# Engineering an antibody Fv against a yeast Nudix hydrolase domain

The starting design is an antibody Fv whose heavy and light chains sit across an acidic loop and a neighbouring helix of its target, the Nudix hydrolase domain of the m7GpppN-mRNA hydrolase from Saccharomyces cerevisiae.

Target sequence: KSIPVRGAAIFNENLSKILLVQGTESDSWSFPRGKISKDENDIDCCIREVKEEIGFDLTDYIDDNQFIERNIQGKNYKIFLISGVSEVFNFKPQVRNEIDKIEWFDFKKISKTMYKSNIKYYLINSMM

Starting design: VH: EVTLKESGPALVKPTQTLTLTCTFSGFSLSTDPPSVGWIRQPPGKALEWLANIYRKDRKYYNPSLKNRLTISKDTSKNQVVLTMTNMDPVDTATYYCARSPQGAFDVWGQGTMVTVSS VL: DIQMTQSPSSLSASVGDRVTITCLASEDIYDYLAWYQQKPGKAPKLLIYAADTLQSGVPSRFSGSGSGTDYTLTISSLQPEDFATYYCQQYQDRPYTFGGGTKVEIK

A model of the two together, with the target as the first chain:
Amino acid sequence: KSIPVRGAAIFNENLSKILLVQGTESDSWSFPRGKISKDENDIDCCIREVKEEIGFDLTDYIDDNQFIERNIQGKNYKIFLISGVSEVFNFKPQVRNEIDKIEWFDFKKISKTMYKSNIKYYLINSMM
Amino acid sequence: EVTLKESGPALVKPTQTLTLTCTFSGFSLSTDPPSVGWIRQPPGKALEWLANIYRKDRKYYNPSLKNRLTISKDTSKNQVVLTMTNMDPVDTATYYCARSPQGAFDVWGQGTMVTVSS
Amino acid sequence: DIQMTQSPSSLSASVGDRVTITCLASEDIYDYLAWYQQKPGKAPKLLIYAADTLQSGVPSRFSGSGSGTDYTLTISSLQPEDFATYYCQQYQDRPYTFGGGTKVEIK
């Protein structure tokens, strides 16, 4: 049985860039995200998982009503839409051996190159 | 310029409910990310975090004060209200409200001393 | 809950001295640490956040360092106006918790 996943699409101040992560055992870039824990609500899961993966606390930014939700291959994904995050924040994972890279991507470039580049993206096309 | 100011009674009897109001200016809890929190300090003792409220009405409380605290806001008046039930002499302290970007407290009110006594 | 142990509880120093205050967290707090100065009868004043970032308007003689569980506030050349009690605070996880304070007295 597939456990629901919660994460965030994090945009900078002028909405030109999105922050993506790459796992230690993957060459794909995607949203910071993770599985819900027992008795955890969607917002708390998103805040916890994102802080674990990129070291940023979304509590000031997250809005209960701003998300995209999809069922993909029997798994429920809910990705909260976050904006206004500073590009100069020092993003660092708080968990070992799960996240290798954290980078800002030009959002328009992702849309133009998603199907034509050597860069692999996960979930972004299905959700955005 | 960001400012915050606490108001409420200076003296409360045991078992009564304390209501404190934080009135602030220079930022908005309807549009700005920083939250507002409450911290208290018993005379001569360390600071203790009580609660934070965020612009999207998310609220967090110190679990050591379980079920005694309620925090609310009135964004049209730039006010945050803290209610604390069943006051006891050990709750005697200076109570501060402060602006809280990301959990640190960058601007504080002057504080209001609350004495709990018969 | 994350416990913050601050040391020393008090110290005396002369104008011009280098002063160091330490905080030990009971678990990793990932640089989510703030330092405050509090003078008698006044509210605390934020000096440093994110372990090492100086708050706007704070003199450059104040600095923060450390990582993991061990954090330090340094005053490079103590001034008469620096006598106060200093507190650290972790904001990695709720409940947010403060150290017990360090009272700095000028000789």

Residues are numbered sequentially along each chain, and those of the antibody are labelled heavy or light. All structures and binding effects described here are computational estimates that only experiments could confirm.

At the centre of the site, heavy Q102 of CDR-H3 lies against target F56 and hydrogen bonds to the backbone of target D57, while its own backbone bonds to target D60. In CDR-H2, heavy Y54 rests on target T59 and D60, and heavy Y60 also meets target T59. Heavy K56 and R58 form salt bridges with target D63 and D44, respectively.

The light chain covers the adjoining surface. Light Y30, Y32 and Q92 between them engage target K51, G55 and Q94, and light D31 pairs with target K92. Each trial makes a substitution in the working design, the best so far, and is judged against it.

## Trial 1: Light Q92D

With light Q92D, the modelled interface deteriorates sharply. The glutamine, in CDR-L3, hydrogen bonds to target K51 and Q94, but the aspartate variant cannot be placed reliably on the target. An acid might seem a natural partner for lysine, yet aspartate is shorter and its side chain cannot donate a hydrogen bond, which may matter more here. Glutamine stays.

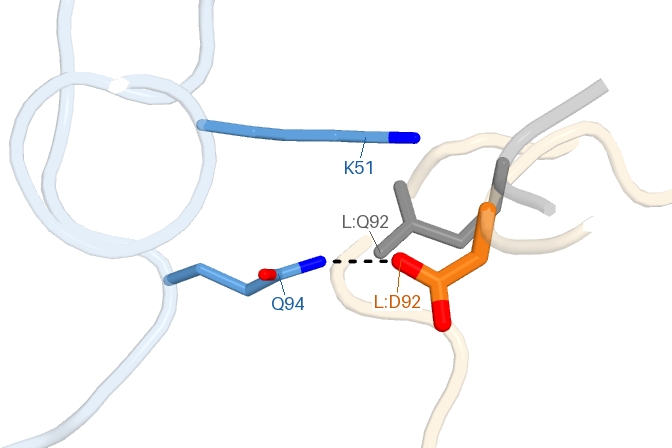
Light Q92D beside target K51 and Q94, with the old side chain in gray, the new one in orange and target residues in blue. The close-ups each come from a single predicted structure, whose polar contacts are dashed; the discussion ignores those that don't recur across predictions.

## Trial 2: Heavy P34E

The predicted effect of heavy P34E is roughly neutral. Proline and glutamate alike only graze target D60 from CDR-H1. Elsewhere, heavy R55 gains a salt bridge with target D63 and heavy R58 bonds to the backbone of target T59, while heavy Y60 and Q102 lose their packing against target T59 and F56. These changes may cancel, and the substitution is not kept.

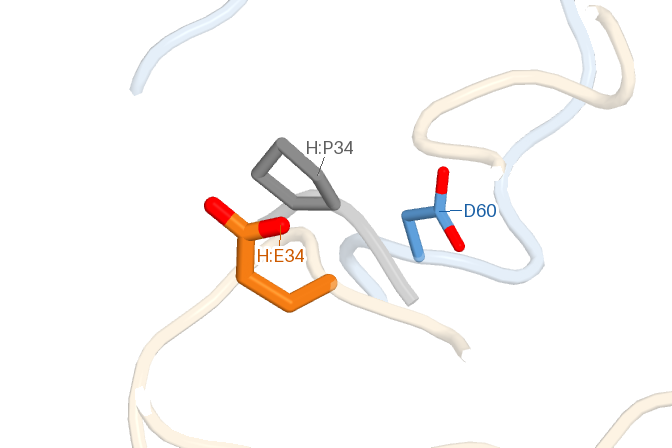
Heavy P34E near target D60.

## Trial 3: Heavy Y60V

Heavy Y60V has a strongly negative predicted effect. The tyrosine leans on target T59, whereas the valine variant has no dependable binding pose. A short, branched hydrophobic group may suit this polar neighbourhood poorly, though there are no new contacts against which to check that idea. The working design is unchanged.

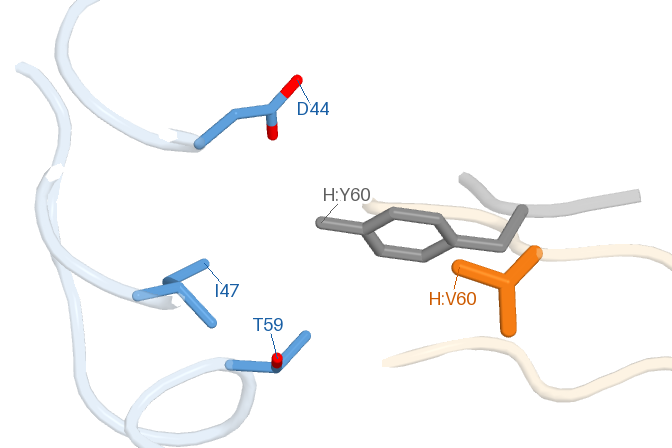
Heavy Y60V with target D44, I47 and T59.

## Trial 4: Heavy Y60M

The modelled interface deteriorates with heavy Y60M. Methionine only brushes target T59, so its flexible chain seems a poor substitute for the ring. Heavy D32 picks up contacts with target Y61, S83 and G84, but they do not make up the difference, and methionine is set aside.

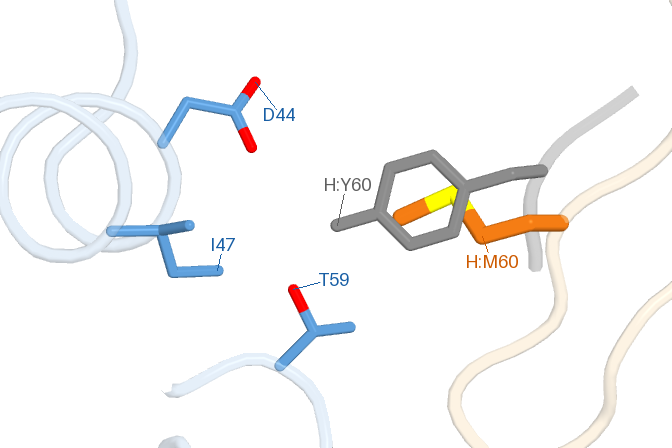
Heavy Y60M with target D44, I47 and T59.

## Trial 5: Light R94L

For light R94L, the predicted effect is negative. This CDR-L3 arginine has only marginal contact with target D57 and T59, and the leucine variant's placement is uncertain. Charges attract without touching, so removing a positive charge near an acidic loop could cost more than the sparse contacts suggest. Arginine is retained.

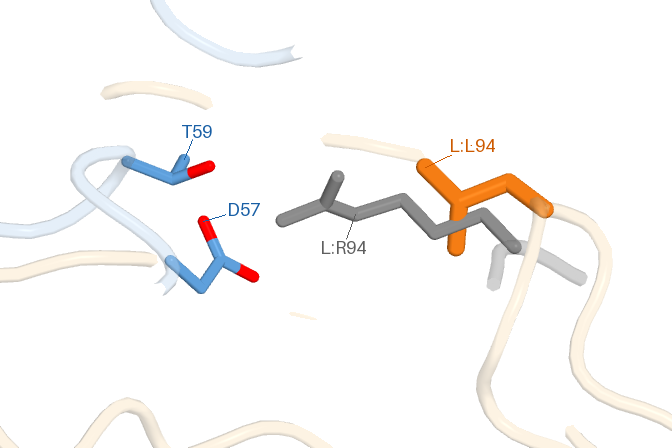
Light R94L near target D57 and T59.

## Trial 6: Light Q92N

Light Q92N leaves the modelled interface about as good as before. Asparagine keeps the backbone hydrogen bond to target K51 and the side-chain bond to target Q94. Its side chain no longer bonds to the lysine, while the backbone of heavy S35 gains a bond to target D60. Since asparagine and aspartate are similar in size, comparison with trial 1 suggests that the neutral amide matters more than length. The working design keeps glutamine.

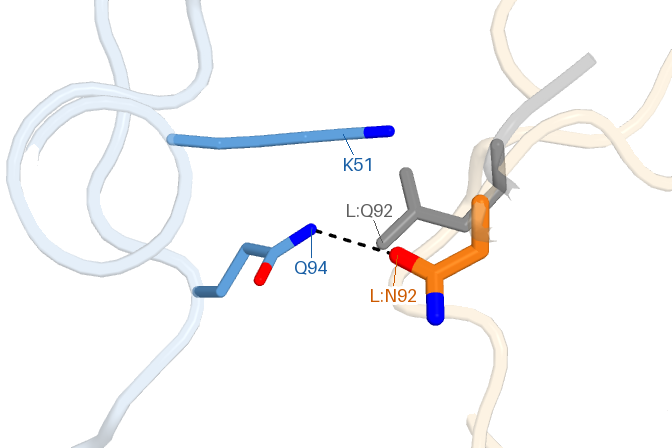
Light Q92N beside target K51 and Q94.

## Trial 7: Heavy Q102Y

Heavy Q102Y makes the modelled interface deteriorate severely. Glutamine fits against target F56, D57 and D60 through both packing and hydrogen bonds, and no reliable pose emerges with tyrosine. The rigid ring is probably too bulky, or unable to reproduce the bond to the target backbone. It is discarded.

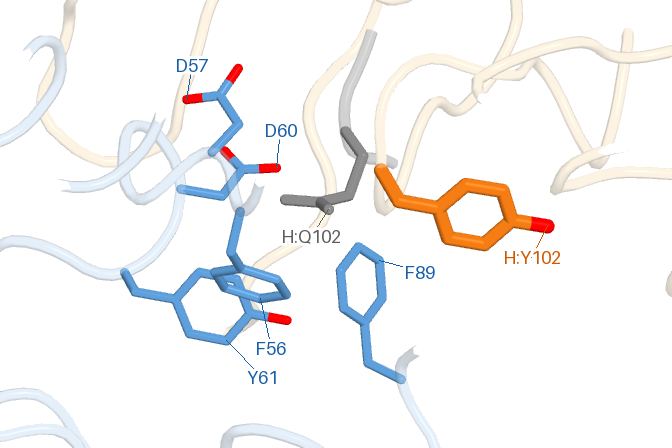
Heavy Q102Y among target F56, D57, D60, Y61 and F89.

## Trial 8: Light R94Y

The predicted effect of light R94Y is negative. Tyrosine keeps a glancing contact with target T59 but not with target D57. Heavy S35 and R55 gain contacts with target D60, while light D31 loses its salt bridge to target K92 and light Y32 its bond to target G55. Leucine and tyrosine both remove the positive charge, a plausible shared cause of their results. Arginine stays.

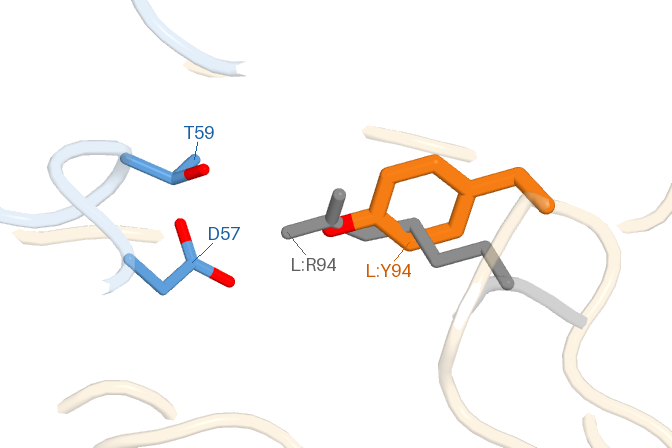
Light R94Y near target D57 and T59.

## Trial 9: Heavy Y54R

With heavy Y54R, the predicted effect is strongly negative. The tyrosine lies across target T59 and D60, and the arginine variant finds no well-defined position on the target. Although arginine complements the loop's charge, it apparently cannot replace the packing surface of the ring. The substitution is dropped.

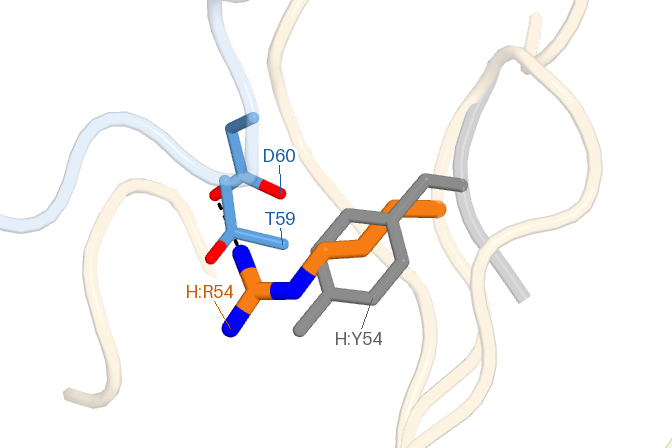
Heavy Y54R beside target T59 and D60.

## Trial 10: Heavy Y54H

The modelled interface deteriorates greatly with heavy Y54H. The tyrosine's contact with target T59 and D60 again gives way to an uncertain pose. Histidine is aromatic but smaller and more polar, so the position seems to need something closer to tyrosine's size and shape. Tyrosine remains.

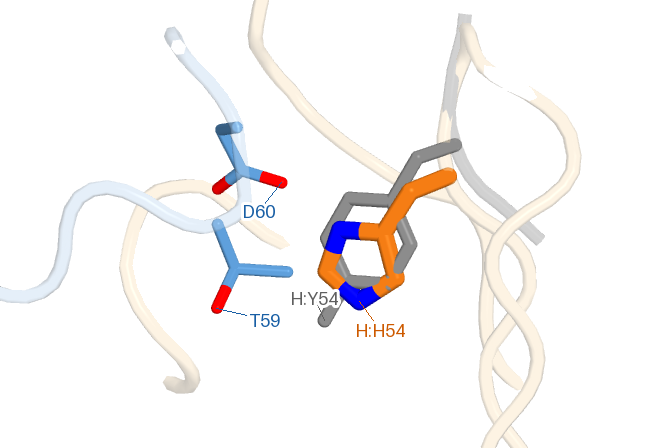
Heavy Y54H beside target T59 and D60.

## Trial 11: Heavy P34V

With heavy P34V, the modelled interface improves. Valine, like proline, only skims target D60, so the contacts do not explain the gain. Removing proline is unlikely to be the whole reason, because glutamate brings no benefit here. The small branched side chain may instead help to shape CDR-H1. Heavy V34 enters the working design.

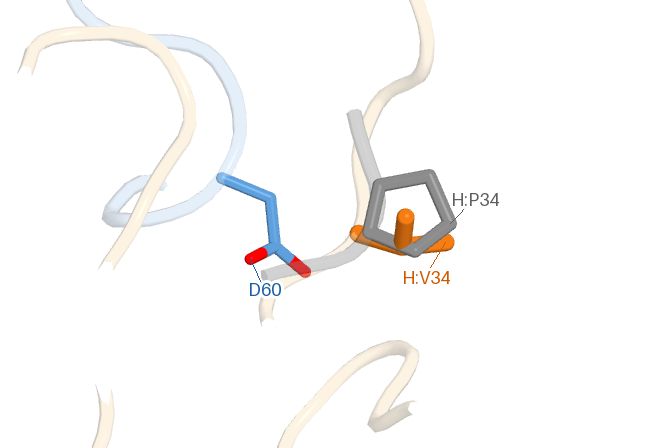
Heavy P34V near target D60.

## Trial 12: Heavy S35R

Heavy S35R has a large negative predicted effect. The CDR-H1 serine scarcely reaches target D60, whereas arginine forms salt bridges with target D57 and D60. However, the backbone of heavy Q102 loses its bond to target D60, and heavy R58 leaves target I43. The long side chain may be disturbing the central fit, which would show how attractive charge pairs can cost more than they bring. Serine is kept.

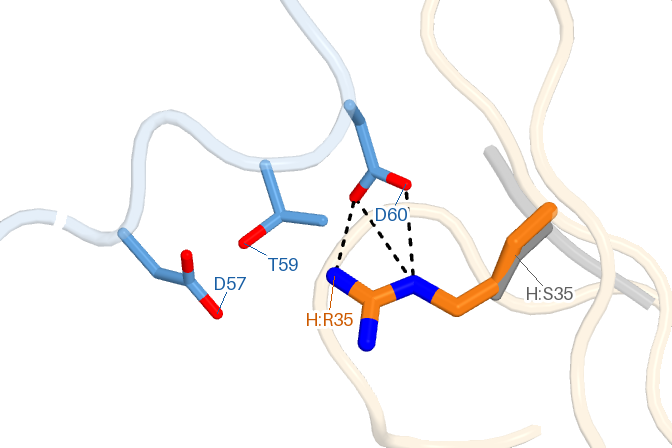
Heavy S35R with target D57, T59 and D60.

## Trial 13: Heavy Y60D

For heavy Y60D, the predicted effect is positive. Aspartate gives up the tyrosine's packing against target T59 and has no lasting target contact of its own. Instead, heavy R58 exchanges contacts with target I43 and D64 for the salt bridge to target D44 also seen in the starting design. Light R94 gains a salt bridge to target D57, and heavy R55 settles against target Y61.

The benefit therefore looks indirect. The carboxylate may orient nearby arginines, which valine and methionine could not do in return for the lost ring. Heavy D60 is carried forward with heavy V34.

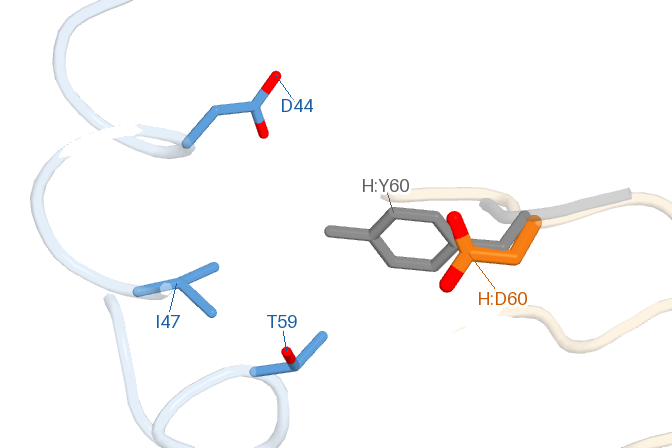
Heavy Y60D with target D44, I47 and T59.

## Trial 14: Light D93N

Light D93N is close to neutral in its predicted effect. Neither residue at this CDR-L3 position holds a contact with the target. Heavy R58 gains packing against target T59 and light Q92 a bond to target K51, while heavy R55 parts from target Y61. The charge here seems to matter little, and aspartate stays.

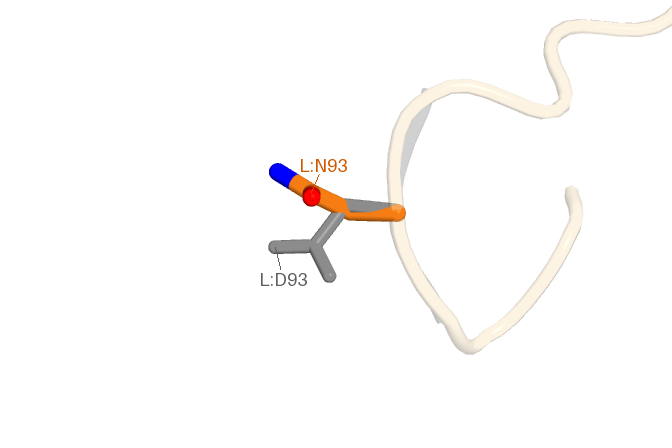
Light D93N, with no target residue close enough to be drawn.

## Trial 15: Heavy P33H

The modelled interface holds about level with heavy P33H. In CDR-H1, proline rests against target D60 and Y61. Histidine keeps the latter contact and hydrogen bonds to the backbone of target D60, but heavy R55 loses its own contacts with both residues. The new bond may simply replace an old one, and the working design retains proline.

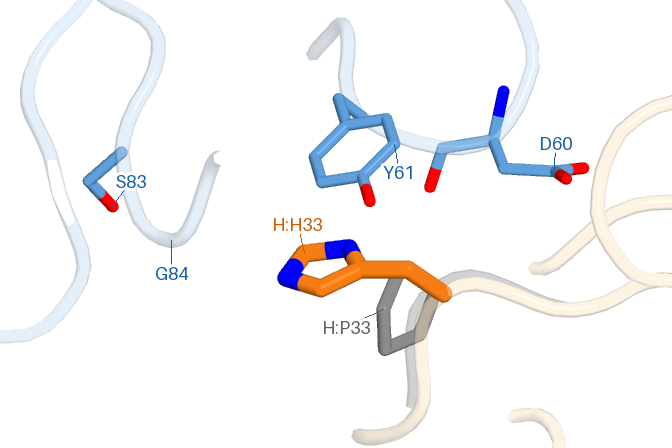
Heavy P33H with target D60, Y61, S83 and G84.

## Trial 16: Heavy K56F

The modelled interface improves with heavy K56F. Lysine touches target D63 and forms a salt bridge with it, whereas phenylalanine spreads across target Y61, I62 and D63. Heavy R58 also gains contact with target T59, although heavy R55 loses hydrogen bonds to the target backbone. An exposed salt bridge competes with water and is often worth little, so broader packing plausibly outweighs it. Heavy F56 joins the working design.

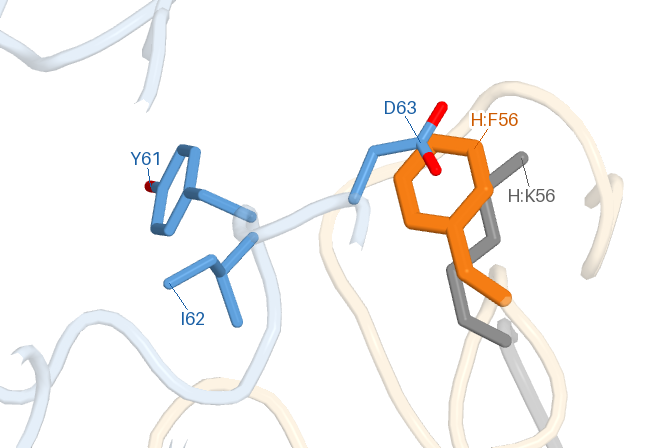
Heavy K56F beside target Y61, I62 and D63.

## Trial 17: Heavy Q102T

Heavy Q102T has a negative predicted effect. Threonine preserves the main-chain bond to target D60 but loses the packing against target F56 and the bond to the backbone of target D57. With threonine apparently too short and tyrosine probably too bulky, glutamine seems to offer a well-matched reach and polar tip. It is retained.

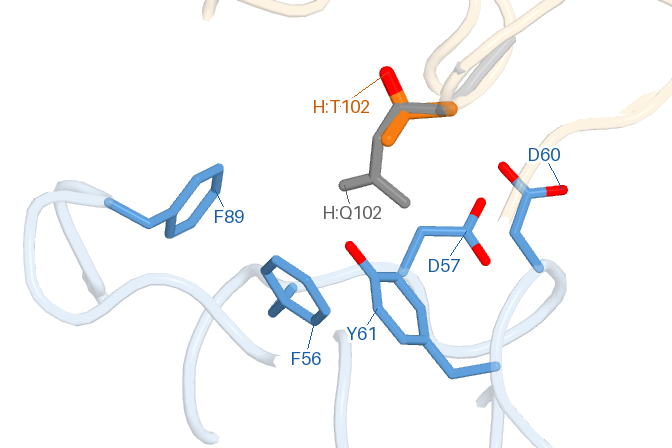
Heavy Q102T among target F56, D57, D60, Y61 and F89.

## Trial 18: Heavy D106A

With heavy D106A, the predicted effect is essentially neutral. Neither side chain at this CDR-H3 position engages the target persistently, and renewed contact between heavy P33 and target D60 brings no clear gain. Removing a negative charge away from the contact surface appears insufficient to help, even against an acidic site. The substitution is not adopted.

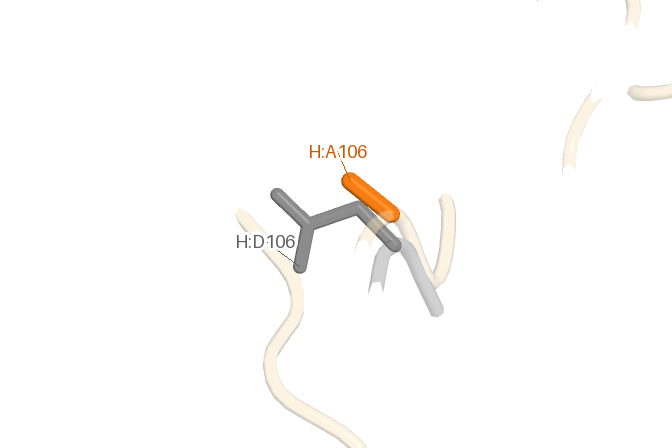
Heavy D106A, with no target residue near enough to be shown.

## Trial 19: Heavy F56S

The modelled interface deteriorates slightly with heavy F56S. The ring's contact with target Y61, I62 and D63 shrinks to a faint touch on target I62 and D64. Heavy Y54 also loses contact with target D60, and light Y30 its bond to target Q94. New hydrogen bonds from heavy R55 and D57 to target Y61 and D64 may soften the loss. Phenylalanine stays.

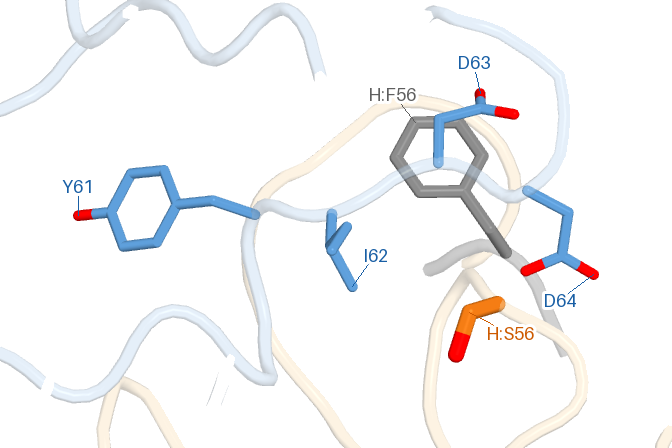
Heavy F56S with target Y61, I62, D63 and D64.

## The final design and what the target wants

The best design carries heavy P34V, Y60D and K56F, with the light chain unchanged. Its modelled interface is greatly improved over the start and is predicted with confidence.

Final design: VH: EVTLKESGPALVKPTQTLTLTCTFSGFSLSTDPVSVGWIRQPPGKALEWLANIYRFDRKDYNPSLKNRLTISKDTSKNQVVLTMTNMDPVDTATYYCARSPQGAFDVWGQGTMVTVSS VL: DIQMTQSPSSLSASVGDRVTITCLASEDIYDYLAWYQQKPGKAPKLLIYAADTLQSGVPSRFSGSGSGTDYTLTISSLQPEDFATYYCQQYQDRPYTFGGGTKVEIK

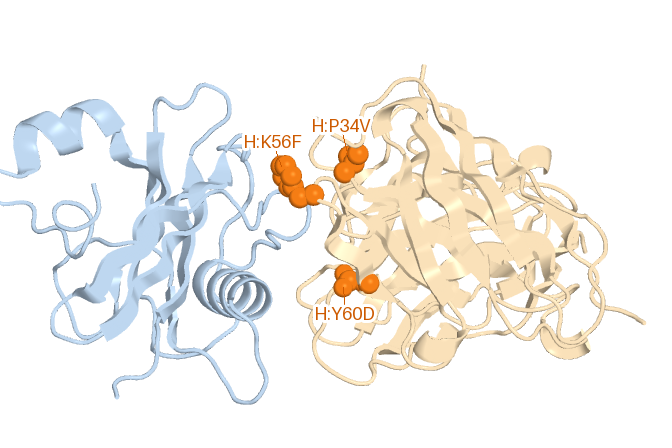
The whole final complex, with the target in pale blue, the binder in pale orange and the side chains that differ from the start as orange spheres.

The predictions favor a binder that fits closely around the target loop from G55 to D63. Heavy 102 does best as a glutamine that reaches the target backbone, heavy 54 as a tyrosine over target T59 and D60, and heavy 56 as a phenylalanine along target Y61 to D63. On the light chain, they favor a neutral amide at position 92, facing target K51 and Q94 alongside light Y30 and Y32, and an arginine at position 94 that pairs with target D57 and bonds to target T59.

Supporting positions matter too. Valine at heavy 34 and aspartate at heavy 60 are favored despite little or no direct contact, the latter perhaps because it helps heavy R58 and light R94 reach their acidic partners.

The predictions disfavor an acid at light 92, leucine or tyrosine at light 94, valine or methionine at heavy 60, and every replacement tried at heavy 54 and 102. They also argue against adding positive charge merely because the site is acidic: arginine at heavy 35 or 54 is strongly unfavorable, while an aromatic ring at heavy 56 does better than a salt-bridging lysine.